Q: What surface of the target does the binder cover?

A: The target is a STAS domain-containing protein from Paracoccaceae. The binder, a 66-residue minibinder, covers a mostly helical surface where leucines, isoleucines, alanines and a phenylalanine mix with polar and charged side chains. All structures and outcomes here are model predictions, and experiments might show something different.

Q: Here is the target sequence: MPLSCWNERGTGELPSDHLFHGGRMTTLALAPRLDLMHAEHACTEIRACAGQDLVLDAGRVTHLGALGLQILLAAARSWRDAGLALTISPRSTAFDDALVLFGLPLAALQSEGVA

And here is the starting binder: SSEEELLEAIQIDASYELVEKYGFSMDNVLKFGKDLAEFIEENRDSPDLREKVVDFTRRYAAEHAQ

Here is the predicted structure of the unmutated complex.
């Protein structure tokens, strides 16, 4: 991916909290079901993205169970410890409903990285 | 059901503790989550299930942390 942000038309500059970090970012789409039967595969896919900023696309998630949430909590901690960003965007209604149901703030599942 | 939602909440709370206080990795949490789910099914009718889950989680932390 080429450098992008600062050679645009120069007028649509990003907010100061959205800095270009050398272009090392990847996106991983989460499977529709994040439950006991699918958790190991999700863990494998997330682990394969270690070492880089990560966007988890949760837009297709239809079911987010306990083990899925447990994996995401651990992933967020791991990225936080590495000083890397982990963002969950977009998110399905089912995903957000699960967070409300289980009383988890979105921030518990994300990492801002090192500024 | 409301019972199933409560059991899931208990499992999530246990894992959150292991992650935040004991630094469990995704691999450790995956294994813990599977083992805890089995433990819960085996002890589903126990009148002190919540206390048993707390004890299970603490033993797990002692045996597998770091």
């Amino acid at each position: 991916m080429p450098l992008s942000c600062w050679n645009e038309r120069g007028t649509g500059e990003l907010p100061s909290d959205h800095l270009f970090h050398g272009g090392r970012m990847t996106t991983l789409a989460l499977a529709p079901r994040l439950d006991l039967m699918h958790a190991e595969h999700a863990c494998t896919e997330i682990r394969a993205c270690a070492g880089q900023d990560l966007v988890l696309d949760a837009g297709r998630v239809t079911h987010l169970g306990a083990l899925g949430l447990q994996i995401l909590l651990a992933a967020a901690r791991s990225w936080r410890d590495a000083g890397l960003a982990l963002t969950i965007s977009p998110r399905s209604t089912a995903f957000d409903d699960a967070l409300v149901l289980f009383g988890l703030p979105l921030a518990a599942l994300q990492s801002e990285g090192v500024a | 059901s409301s019972e199933e939602e409560l059991l899931e909440a208990i499992q999530i709370d246990a894992s959150y503790e292991l992650v935040e206080k004991y630094g469990f990795s995704m691999d450790n949490v995956l294994k813990f989550g599977k083992d805890l789910a089995e433990f819960i099914e085996e002890n589903r009718d126990s009148p002190d299930l919540r206390e048993k889950v707390v004890d299970f989680t603490r033993r797990y932390a002692a045996e597998h942390a770091q």

How do they fit together?

A: On the binder's first helix, I12 rests against the target's A66, L69 and F102, while S15 hydrogen-bonds to the target's Q70. The binder's loop places M26 among the target's C43, I46 and R47, and its second helix brings V29 against the target's Q70, I71 and A74. Salt bridges join binder E20, D27 and K34 to target R80, R47 and E40, respectively.

Q: Each design makes substitutions in the running best binder, initially the starting one. What happens with E8L and F32M?

A: The pair is predicted to diminish binding. On the first helix, L8 touches the target's A66 and F102 just as glutamate does, so the greasier side chain finds no new partner. On the second, M32 only grazes the target's Q70, where phenylalanine has no lasting contact. These contacts leave the decline unexplained.

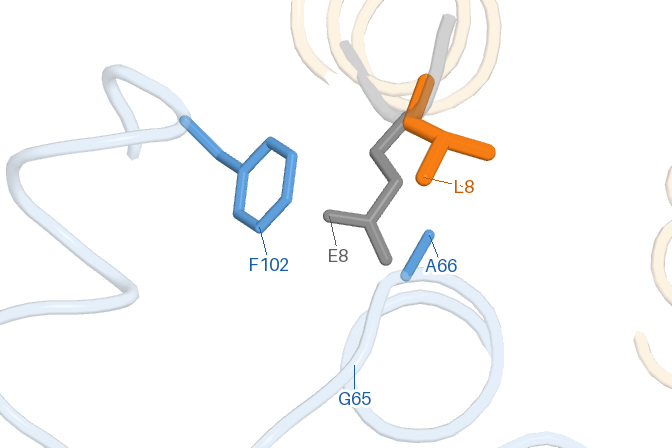
E8L is shown near the target's G65, A66 and F102, with the old side chain gray, the new one orange and target residues blue. The close-ups each come from a single predicted structure, whose polar contacts are dashed; the discussion ignores those that don't recur across predictions.

Q: What about A9K with V29I?

A: Together they are predicted to boost binding. K9 keeps alanine's contact with the target's F102 and adds a hydrogen bond to that residue's backbone. I29 meets the target's Q70, I71 and A74 as valine does, with an extra carbon that may fill the space better. Either could be responsible, and both enter the running best.

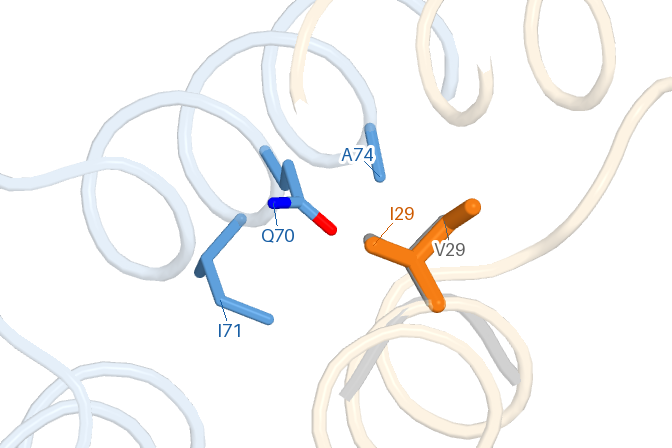
V29I is shown with the target's Q70, I71 and A74.

Q: How do I12L and K34R fare?

A: They are predicted to diminish binding sharply. L12 trades the target's A66 for Q70 and L104, staying against L69 and F102. On the second helix, R34 touches the target's L36 but lacks lysine's salt bridge to E40. Preserving hydrophobicity and charge does not necessarily preserve geometry.

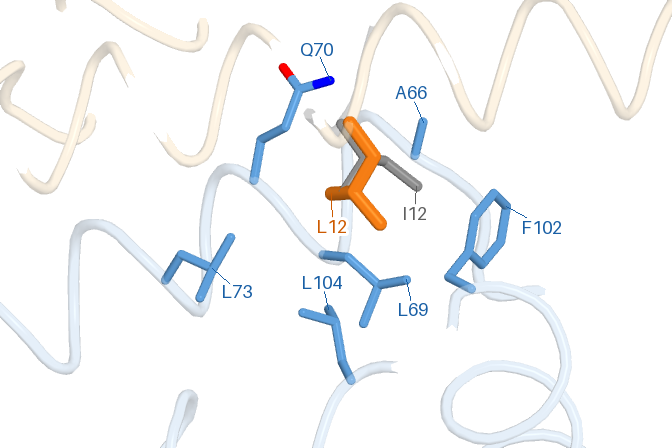
I12L is shown among the target's A66, L69, Q70, F102 and L104.

Q: And K9E with S15R?

A: This design is predicted to diminish binding greatly. E9 loses both the contact and the hydrogen bond with the target's F102; unlike lysine, a carboxylate cannot donate a hydrogen bond to a backbone carbonyl. R15 still bonds to the target's Q70, now through backbone, and reaches L67, but its bulk may crowd the interface.

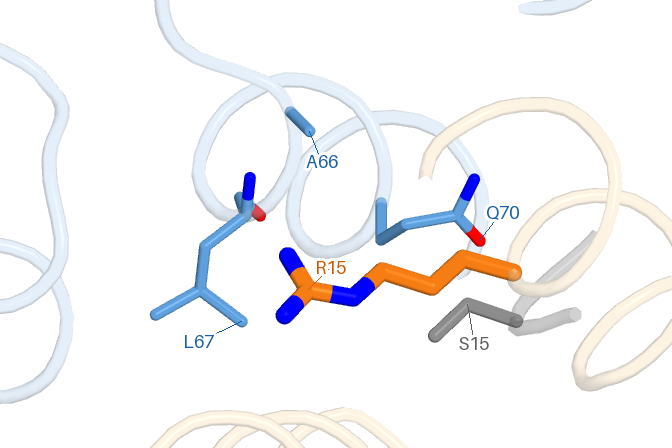
S15R is shown beside the target's A66, L67 and Q70.

Q: What do I12V and I29L do?

A: They are predicted to diminish binding by a wide margin. V12 retains the target's A66, L69 and F102 and adds L104, though with less side chain to bury. L29 keeps the target's Q70 and A74 but misses I71. Both sites stay hydrophobic, which suggests that exact shape matters at one or both.

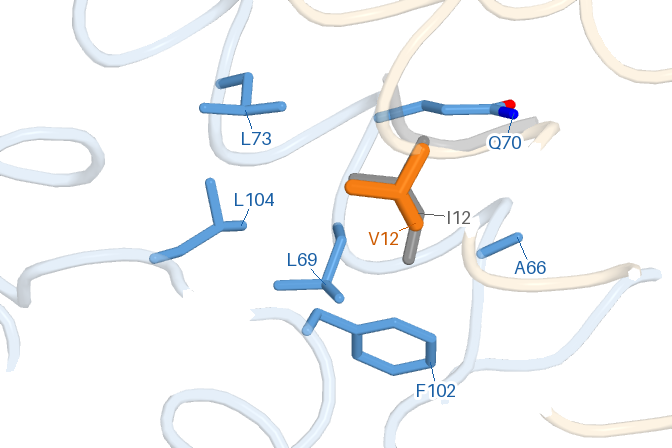
I12V is shown with the target's A66, L69, F102 and L104.

Q: What is the outcome for S15D and E20W?

A: Predicted binding is much diminished. D15 preserves serine's hydrogen bond to the target's Q70 but brings a charge into the interface. At the end of the first helix, W20 lies against the target's A76, R77 and R80, giving up glutamate's salt bridge to R80 and backbone hydrogen bond to R77. The binder's I29 also loses the target's A74.

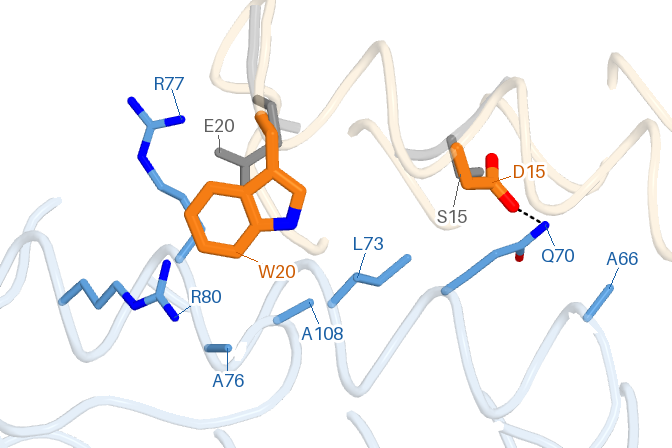
E20W and S15D are shown with the target's Q70, A76, R77 and R80.

Q: Suppose the substitutions are I12A and A37S?

A: That combination is predicted to diminish binding heavily. A12 reaches only the target's F102, whereas isoleucine also covers A66 and L69. Position 37, on the second helix, makes no consistent target contact with either side chain, so an underfilled hydrophobic patch at position 12 is the likelier cause.

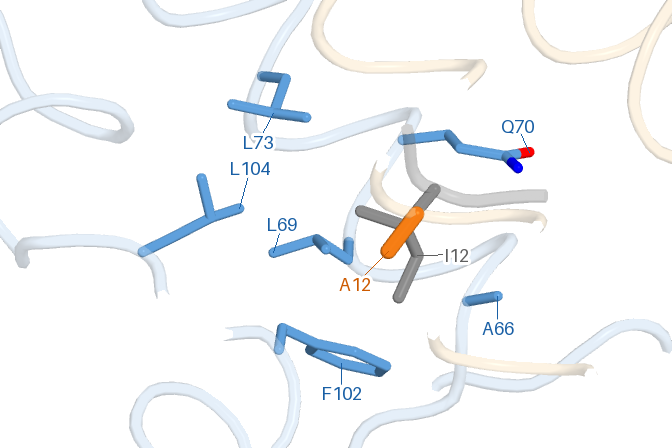
I12A is shown facing the target's A66, L69 and F102.

Q: How about E8Y with Y16I?

A: These are predicted to diminish binding. Y8 stays against the target's A66 and F102 but drops glutamate's hydrogen bond to the A66 backbone. Further along the first helix, I16 merely brushes the target's L73 and L104, which the longer tyrosine reaches well. The binder's K9 also loses its hydrogen bond to the target's F102.

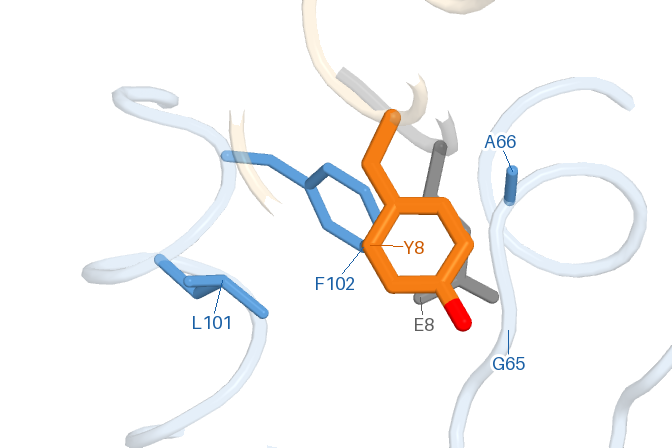
E8Y is shown near the target's A66, L101 and F102.

Q: What comes of S15G and M26I?

A: The two are predicted to boost binding. G15 gives up serine's hydrogen bond and hardly meets the target's Q70, but the binder's Q11 gains a backbone hydrogen bond with that residue. I26 keeps methionine's contacts with the target's C43, I46, R47 and A75, and exchanges A74 for S78, where it gains a backbone hydrogen bond. More room at 15 or a better seated loop could explain the gain. Both join K9 and I29 in the running best.

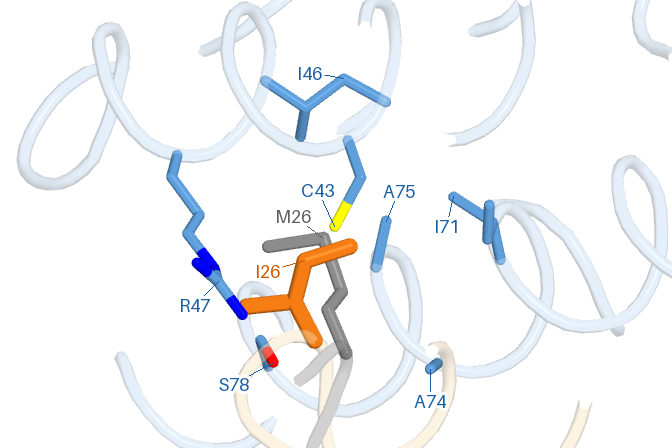
M26I is shown among the target's C43, I46, R47, A75 and S78.

Q: What about I29T and K34R?

A: Binding is predicted to diminish. T29 stays by the target's Q70 and A74 but loses I71, plausibly because a smaller, more polar side chain suits that hydrophobic neighbor poorly. R34 keeps the target's L36 and, this time, the salt bridge to E40, although it nestles against E40 less than lysine does.

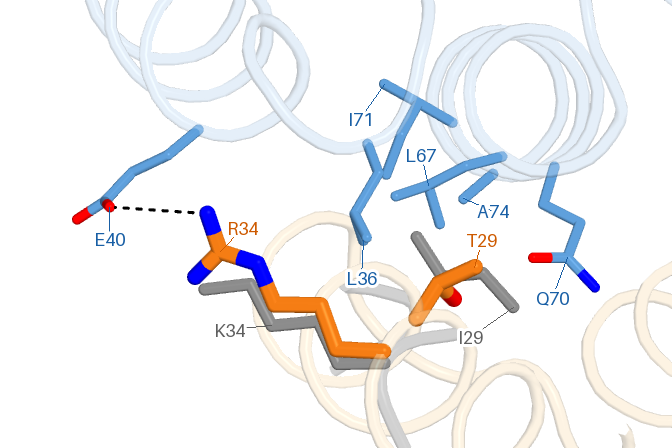
I29T and K34R are shown with the target's L36, E40, Q70, I71 and A74.

Q: And E20D with I26V?

A: Predicted binding is about unchanged, so the running best stays. The shorter D20 loses the salt bridge to the target's R80 but makes a backbone hydrogen bond with R77. V26 holds the target's C43 and A75 and picks up A74, letting go of I46, R47 and S78. Unless the substitutions offset each other, neither the R80 bridge nor the S78 hydrogen bond seems essential.

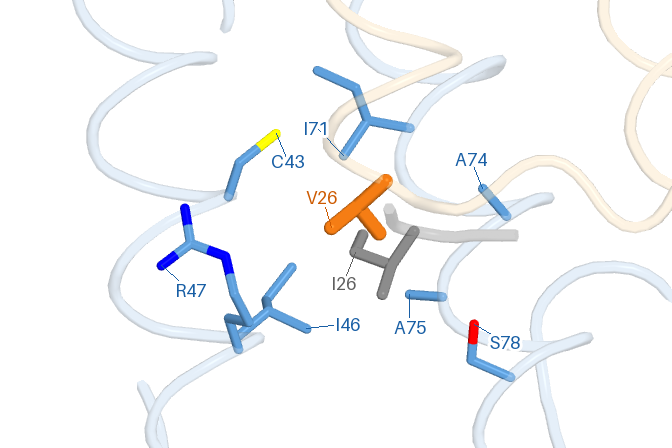
I26V is shown with the target's C43, I46, A74, A75 and S78.

Q: Where do V19I and I29T lead?

A: They are predicted to diminish binding. Late in the first helix, I19 reproduces valine's contacts with the target's L73, A74 and R77, including the backbone hydrogen bond. T29 again loses the target's I71. Seeing that loss with two different partners casts suspicion on threonine, without isolating it.

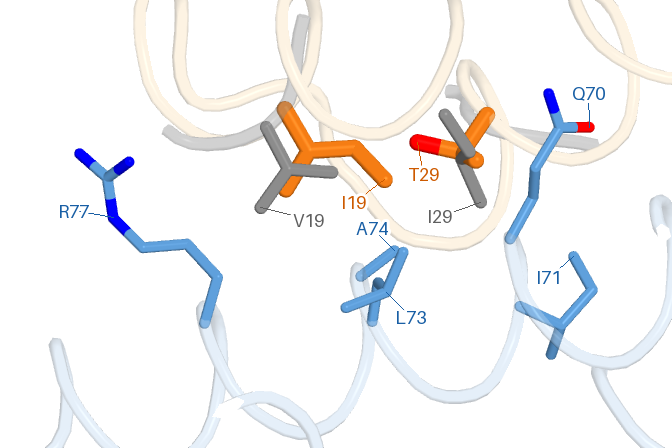
V19I and I29T are shown beside the target's Q70, I71, L73, A74 and R77.

Q: What happens with E20P and D27A?

A: They are predicted to diminish binding severely, and the binder has no reliable placement, so new contacts cannot be described. The substitutions remove the acids that pair with the target's R80 and R47. Proline also lacks the backbone hydrogen that a helix uses, so it may distort the approach to the loop.

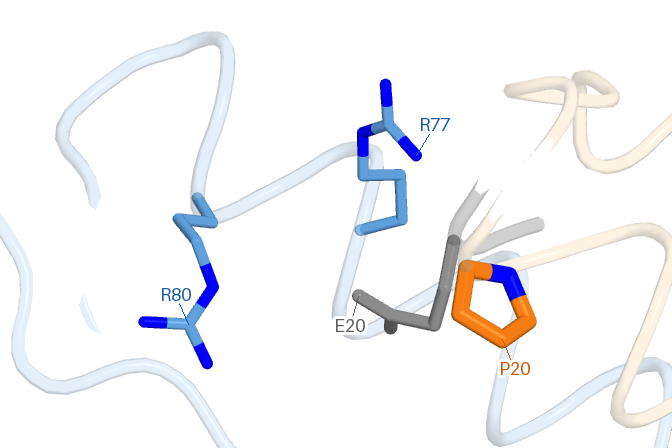
E20P is shown with the target's R77 and R80.

Q: How does I12L do alongside I26W?

A: This pairing is predicted to diminish binding steeply. L12 touches the target's A66, L69, F102 and L104, just as isoleucine does. W26 keeps the target's C43, I46, R47, A75 and S78, adds A74 and hydrogen-bonds to S78. The contacts do not explain the drop, though leucine's different branching or tryptophan's bulk could strain the fit.

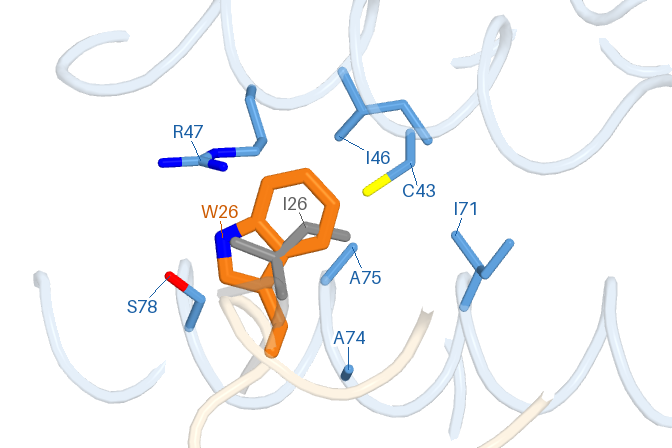
I26W is shown among the target's C43, I46, R47, A74, A75 and S78.

Q: And E8M with I12W?

A: Here predicted binding is greatly diminished. M8 keeps the target's F102 but swaps A66 for L101. W12 also leaves A66, spreading onto the target's Q70 and L73. The binder loses its K9 hydrogen bond and E20 salt bridge too, suggesting that the large ring shifts the first helix.

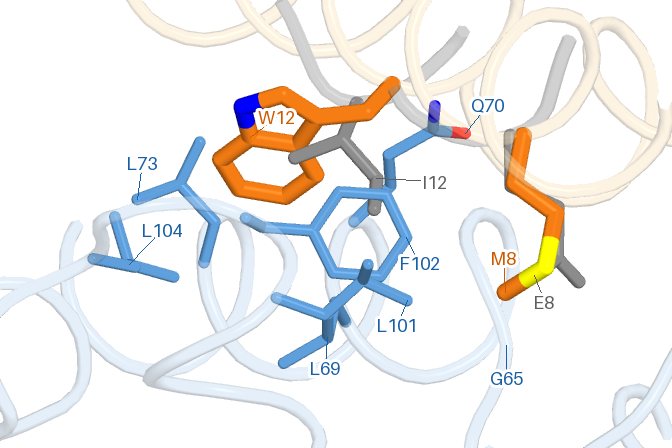
I12W and E8M are shown with the target's L69, Q70, L73, L101 and F102.

Q: What do I12D and L30Q give?

A: They are predicted to diminish binding drastically, leaving the binder's position uncertain. D12 puts a charge where isoleucine meets the target's hydrophobic L69, F102 and L104. Q30 replaces a second-helix leucine that leans on the target's E40 and L67. Burying polar groups without partners is costly, which may apply at both sites.

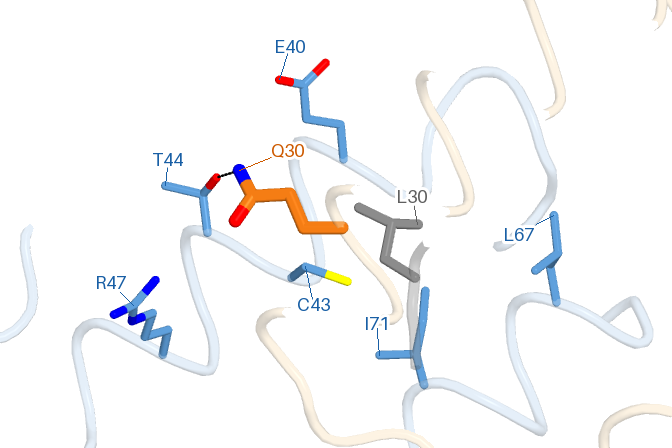
L30Q is shown near the target's E40, L67 and I71.

Q: What about I26E and F32L?

A: The design is predicted to diminish binding strongly. E26 touches the target's R47, A74 and A75 and hydrogen-bonds to S78, but forms no salt bridge with R47 and abandons C43 and I46. L32 loses only phenylalanine's faint contact with the target's Q70. A charge in the loop's hydrophobic seat is the likelier problem, though F32 could also support the binder's fold.

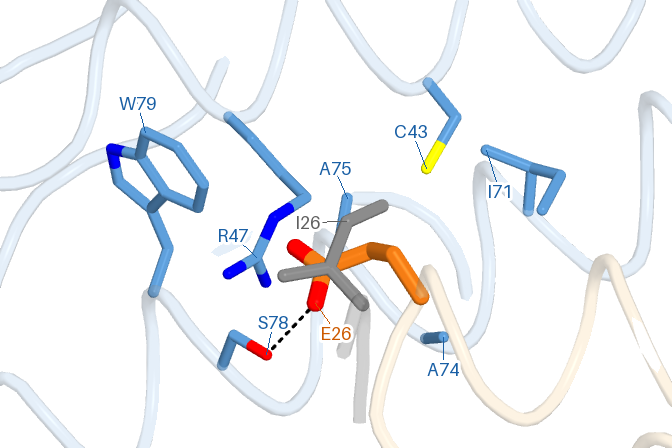
I26E is shown with the target's C43, R47, A74, A75 and S78.

Q: Which design is best overall?

A: The one carrying A9K, S15G, M26I and V29I. It is predicted to boost binding greatly over the start, with a confidently modelled interface. Its sequence is: SSEEELLEKIQIDAGYELVEKYGFSIDNILKFGKDLAEFIEENRDSPDLREKVVDFTRRYAAEHAQ

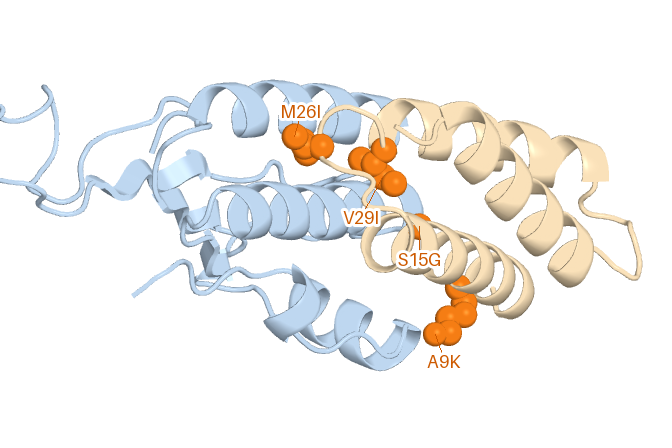
The whole final complex is shown with the target pale blue, the binder pale orange and side chains that differ from the start as orange spheres.

Q: What does this target want from a binder?

A: The predictions favor closely fitted hydrophobic side chains at binder positions 12, 26 and 29. Isoleucine suits 12, against the target's A66, L69, F102 and L104. Isoleucine, or perhaps valine, suits 26, beside the target's C43 and A75. At 29, isoleucine keeps the contact with the target's I71 that leucine and threonine miss.

Around these, the favored binder has lysine at 9 for the target's F102 backbone and glycine at 15, opposite the target's Q70. It retains Y16, V19 and L30 for hydrophobic contact, and D27 and K34 for salt bridges to the target's R47 and E40. Either acid appears acceptable at 20.

The predictions argue against replacing I12, putting a charge at 15, tryptophan or glutamate at 26, and proline or tryptophan at 20. Because substitutions always come in pairs here, each single-position preference remains an inference.